# Mutating a minibinder against a nucleotidyltransferase domain-containing protein

Target, a nucleotidyltransferase domain-containing protein: MVERSRRPHAQDGRQEAEEVISRIVKVIEQRYRPESIILFGSHAYGTPTEESDIDLLIVKRTRKPFHERYAEVSGLIRDVRRGWAVSTFVISPSELRERLRMGDQFLTEVMSRGRRLYGPEGVPPAG

Starting binder: MSRRYRRMRRFLIFQFRMNEKEFRRLSREEIIEILLSYARRMFDGIDDEELLEFLEEFLEEIQ

The predicted pose of the binder on its target:
């Protein structure tokens, strides 16, 4: 149990961002049904501003081209992002495993430093 | 710069990183053409000159 109730609402940009992120994750979870969702970038491990993108890596079993994956998720979240800039990136479990095995530095950073907002980590061990 | 342009840039950086090994075998011009084709399919209203300028600067910075 997190102590949310002991600290009532605070009106700042960070609290609004976390609320938007939570709503986006819930929509993606319910309607896209991915394996996992990882928050990365400044909202996960940097100093975000209201100009900063919300960066999500979405692990989803699919064979669609990357641009179709992007279009599908963008459509699903359009109403809940409320004008926040959201960058979504969809990779399949097999694509993710292959790139991590080959030493992809970007994805290794995302998986080791990112915040998992939904779903279990499929592979690999902590790096 | 608009927020749409910023989202497009971040998407293209991700595409470059996901294909970095394949892109290593291509010329700078070929990489730009591929990334331009992605942007045109994903985003409307992008100014080709602004997009090309971004791509040239991005590729210059990462060598």

All structures and binding outcomes here were predicted by computer, and none was measured.

(1) In this model, R to F at position 17 appeared to leave the binder worse at binding than the starting design, which served as the reference. R17, in the binder's first helix, had rested against the target's F106. An aromatic ring might seem a natural partner for F106, but the mutant could not be placed on the target with confidence.

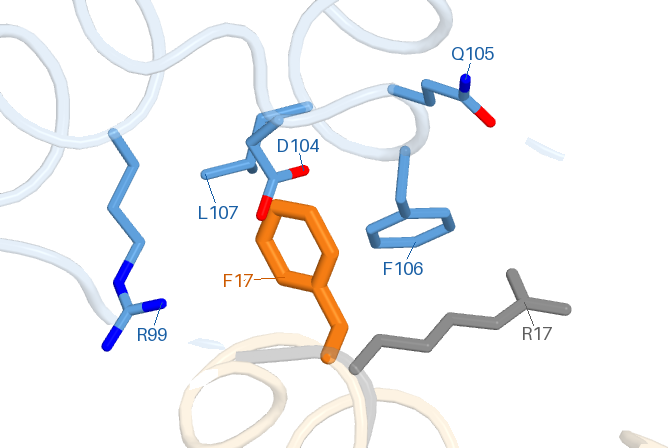
R to F at position 17, overlaid on the reference pose near target R99, D104 and F106, with the old side chain gray, the new one orange and target residues blue. In every panel, a dashed line is a polar contact in that particular model; the description keeps to bonds found in a majority of the models.

(2) With R to A at position 10, the binder was predicted to bind less tightly. R10, also in the first helix, had formed salt bridges with the target's D53 and D55. Alanine offers neither the charge nor the reach, which may explain why no reliable pose emerged.

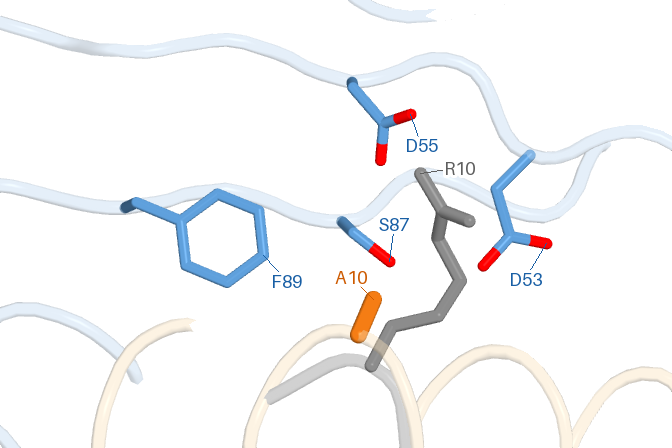
R to A at position 10, overlaid on the reference pose near target D53 and D55.

(3) After E to D at position 22, the modelled binder bound less readily. E22, in the first helix, had made no steady contact with the target, and the mutant's placement was uncertain. The contacts did not explain this loss, although aspartate generally suits helices less well than glutamate.

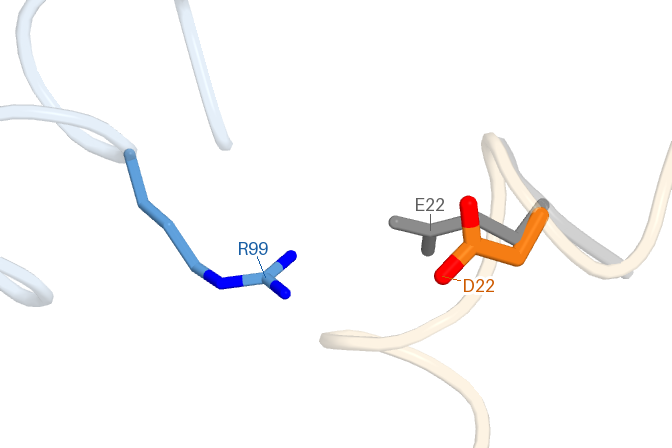
E to D at position 22, overlaid on the reference pose near target R99.

(4) With R to V at position 7, the design was expected to be an inferior binder. R7, in the first helix, had lain against the target's A85 and near the like charge of R81. Valine removed that potential repulsion, yet yielded no dependable binding mode.

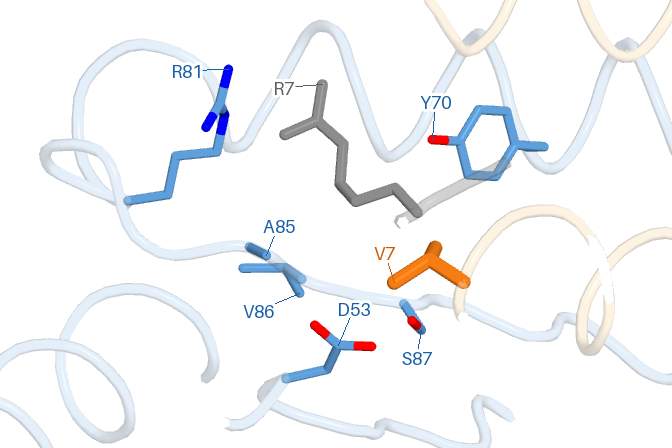
R to V at position 7, near target R81 and A85.

(5) R to I at position 7 hurt predicted binding. Isoleucine offered the target's A85 more hydrophobic surface than valine, but again the complex was poorly defined. Both residues branch close to the backbone and may have been poor substitutes for arginine's long, flexible chain.

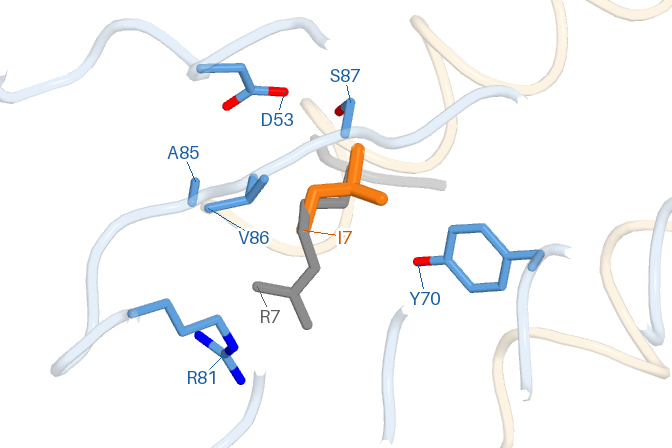
R to I at position 7, overlaid on the reference pose near target R81 and A85.

(6) In the model, R to Y at position 10 appeared to make the binder worse. Tyrosine is large and can donate a hydrogen bond, but cannot replace the salt bridges to the target's D53 and D55. The mutant found no convincing pose, suggesting that size was not enough.

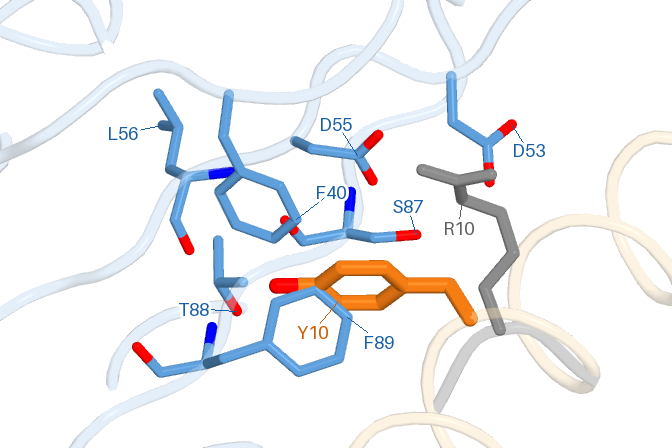
R to Y at position 10, overlaid on the reference pose near target D53, D55 and F89.

(7) With M to L at position 18, the binder was computed to hold the target less tightly. M18, in the first helix, had touched the target's R99 and L107 and made a backbone hydrogen bond to R99. The mutant's position was unresolved; perhaps branched leucine fitted less easily than flexible methionine.

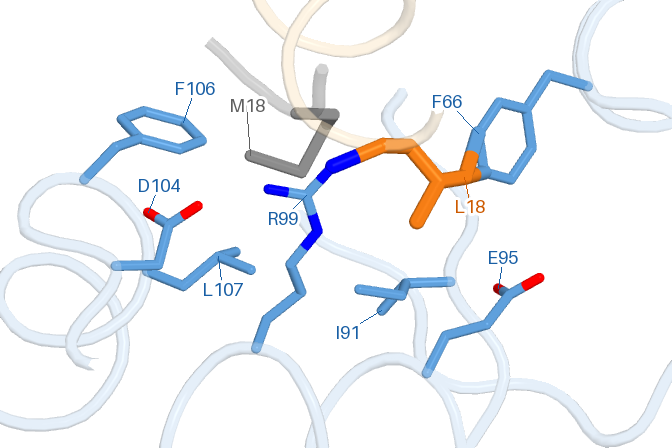
M to L at position 18, near target R99 and L107.

(8) Given R to E at position 10, the binder was predicted to engage the target less readily, and no trustworthy pose was found. Glutamate would face the target's D53 and D55 with their own charge. Together, the alanine, tyrosine and glutamate mutants suggested that this acidic patch favored a positive side chain.

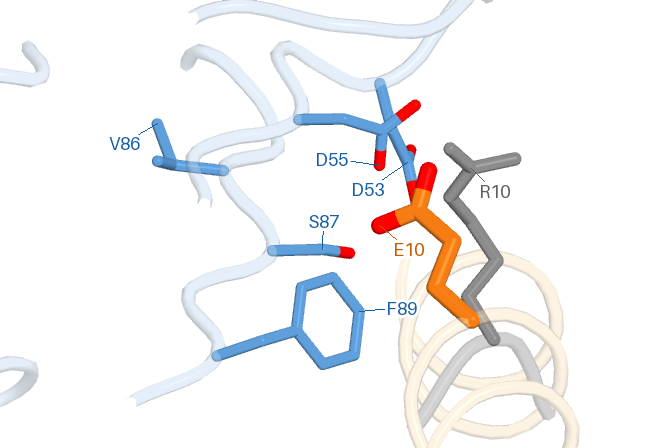
R to E at position 10, overlaid on the reference pose near target D53 and D55.

(9) With R to M at position 17 installed, the design was modelled as a poorer binder. Methionine retained a long, flexible chain that might have lain against the target's F106, but the docking was uncertain. As with phenylalanine, the missing charged tip may have mattered.

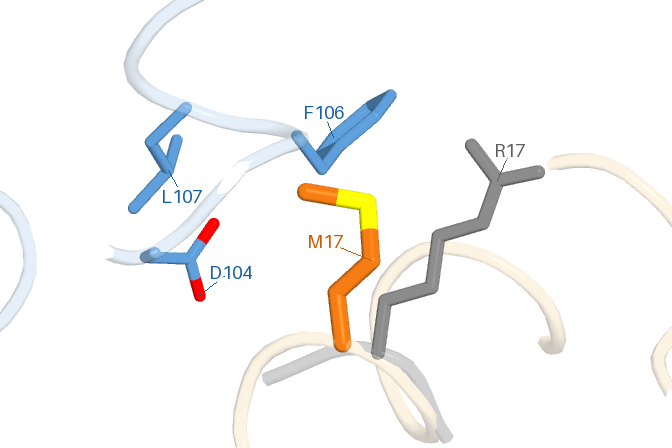
R to M at position 17, overlaid on the reference pose near target D104 and F106.

(10) R to W at position 7 lowered predicted binding. Tryptophan supplied bulk beside the target's A85, yet gave no firm pose. Small, medium and large hydrophobic replacements had now all lost, hinting that arginine's polarity or flexibility outweighed any repulsion from the target's R81.

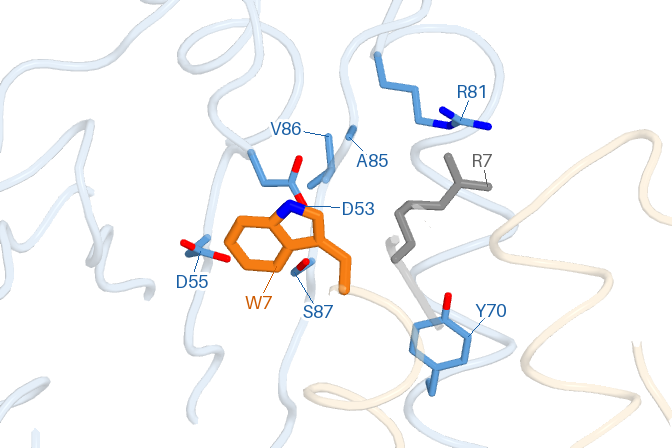
R to W at position 7, near target D53, R81 and A85.

(11) In this model, F to Q at position 11 appeared to leave the binder far better at binding. F11, in the first helix, had leaned on the target's Y70. Glutamine kept that contact, reached F89 and hydrogen-bonded to the backbone of T88, in a target strand. A phenyl ring cannot make that bond, so the amide probably helped fix the helix in place. This mutant became the reference.

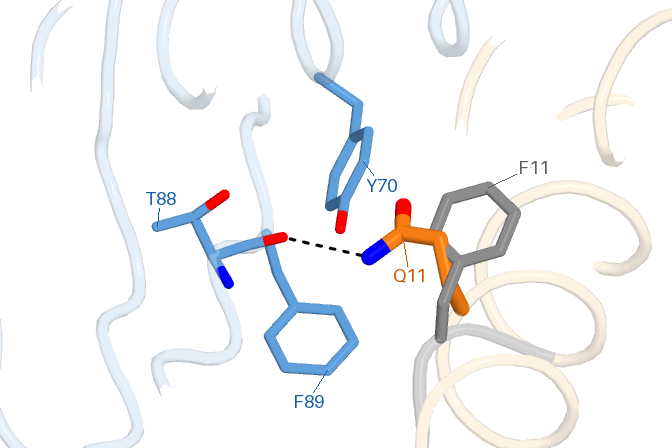
F to Q at position 11, near target Y70, T88 and F89.

(12) With M to L at position 42, the binder was predicted to bind less tightly than the new reference. M42, in the second helix, had packed against the target's H67 and Y70. Leucine kept both and added F66, so lost contacts could not explain the decline. Methionine's shape may simply have fitted better.

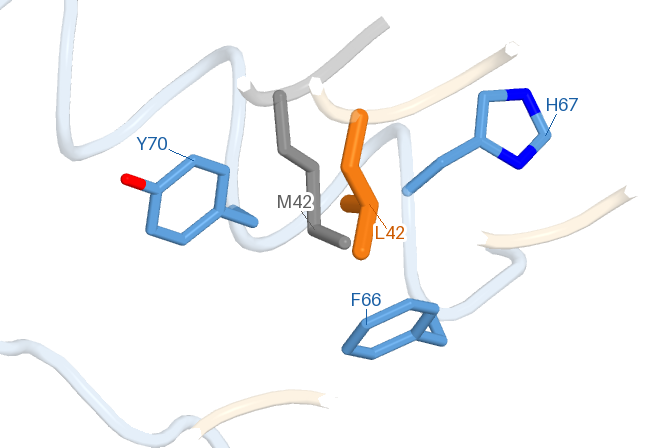
M to L at position 42, near target F66, H67 and Y70.

(13) After Y to L at position 38, the modelled binder bound less readily. In the reference, this second-helix tyrosine lay against the target's H67. Leucine did too, but the binder's Q15 lost its own packing on H67. The ring may therefore have supported the wider arrangement around that histidine.

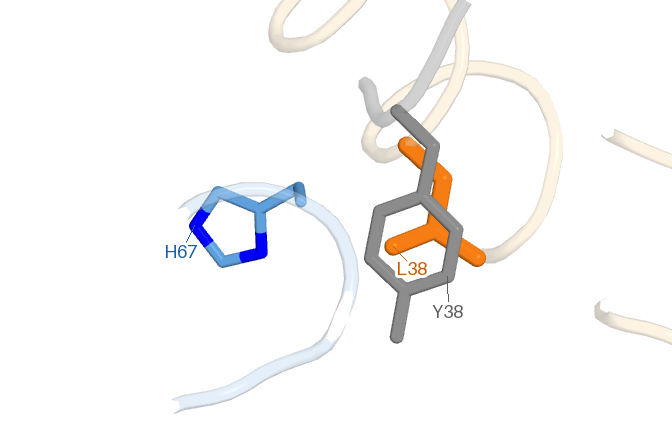
Y to L at position 38, near target H67.

(14) With Q to Y at position 11, the design was expected to be a far inferior binder. Q11 had touched the target's Y70 and F89 and bonded to the T88 backbone, whereas the mutant had no credible pose. Both aromatics tried here fared much worse than glutamine, suggesting that the site needed a slim, well-placed polar group.

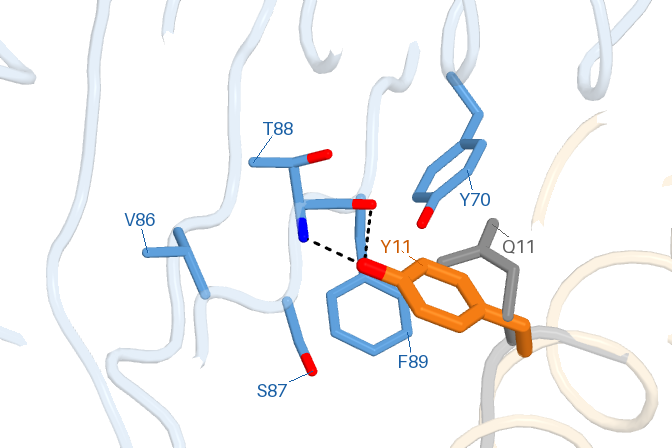
Q to Y at position 11, near target Y70, T88 and F89.

(15) L to A at position 51 helped predicted binding. Neither residue, in the third helix, made steady contact with the target. Elsewhere, the binder's R41 gained a salt bridge with target E68 and its R3 settled against target E51, while its F14 lost contact with target V90. The benefit was presumably indirect, perhaps through a shift in helix packing. This mutant, still carrying Q11, became the reference.

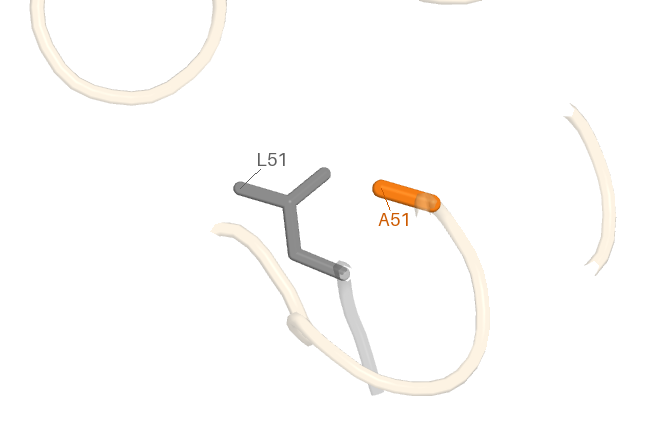
L to A at position 51, with no target residue close enough to be drawn.

(16) In the model, Q to Y at position 15 appeared to leave the binder far worse. Q15, in the first helix, had touched the target's F66 and H67 and hydrogen-bonded to the H67 backbone; tyrosine kept only F66. The binder's R10, F14 and M18 gained contacts with target S87, V90 and I91, respectively, but its R3 and R7 lost packing and the salt bridge from R41 to target E68 disappeared. The bulky ring had probably shifted the binder while removing a polar anchor.

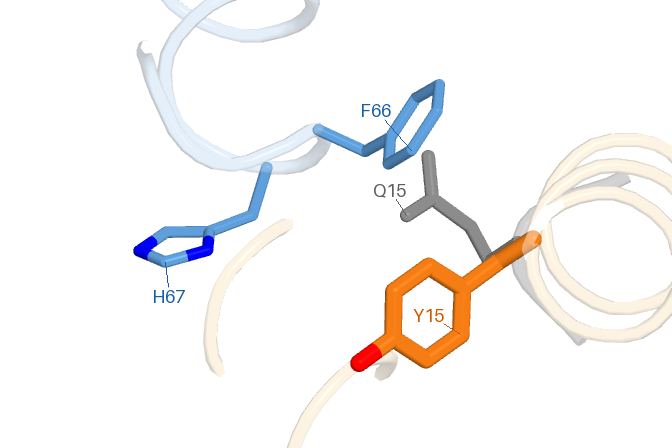
Q to Y at position 15, near target F66 and H67.

The best design carried F to Q at position 11 and L to A at position 51. Its modelled interface was confident, and it was predicted to bind far better than the starting design.

Final binder: MSRRYRRMRRQLIFQFRMNEKEFRRLSREEIIEILLSYARRMFDGIDDEEALEFLEEFLEEIQ

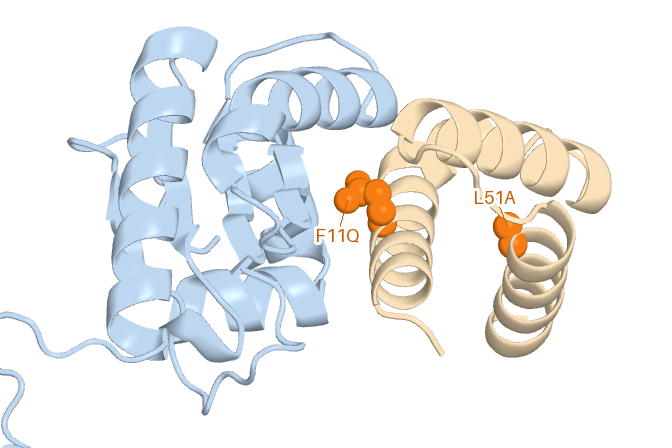
The final complex, with the target pale blue, the binder pale orange and the side chains at mutated positions 11 and 51 as orange spheres.

The predictions favored a first helix that combined charge with precise hydrogen bonding: arginine at position 10 facing the target's D53 and D55, and glutamines at 11 and 15 reaching the backbone of target T88 and H67. They also preferred arginine at 7 and 17 and methionine at 18, although these were tested only in the starting design. The binder's F14 lay among target F66, F89 and F106, and its R3 and R6 met the acidic loop spanning target E50 to D53, but none of the three was mutated.

In the second helix, the predictions favored tyrosine at 38 and methionine at 42 around the target's H67, with the untested R41 pairing with target E68. Away from the interface, they preferred glutamate at 22 and alanine at 51. They argued against aromatics at 11 or 15, loss of the positive charge at 10, hydrophobic replacements at 7 or 17, and leucine at 18, 38 or 42.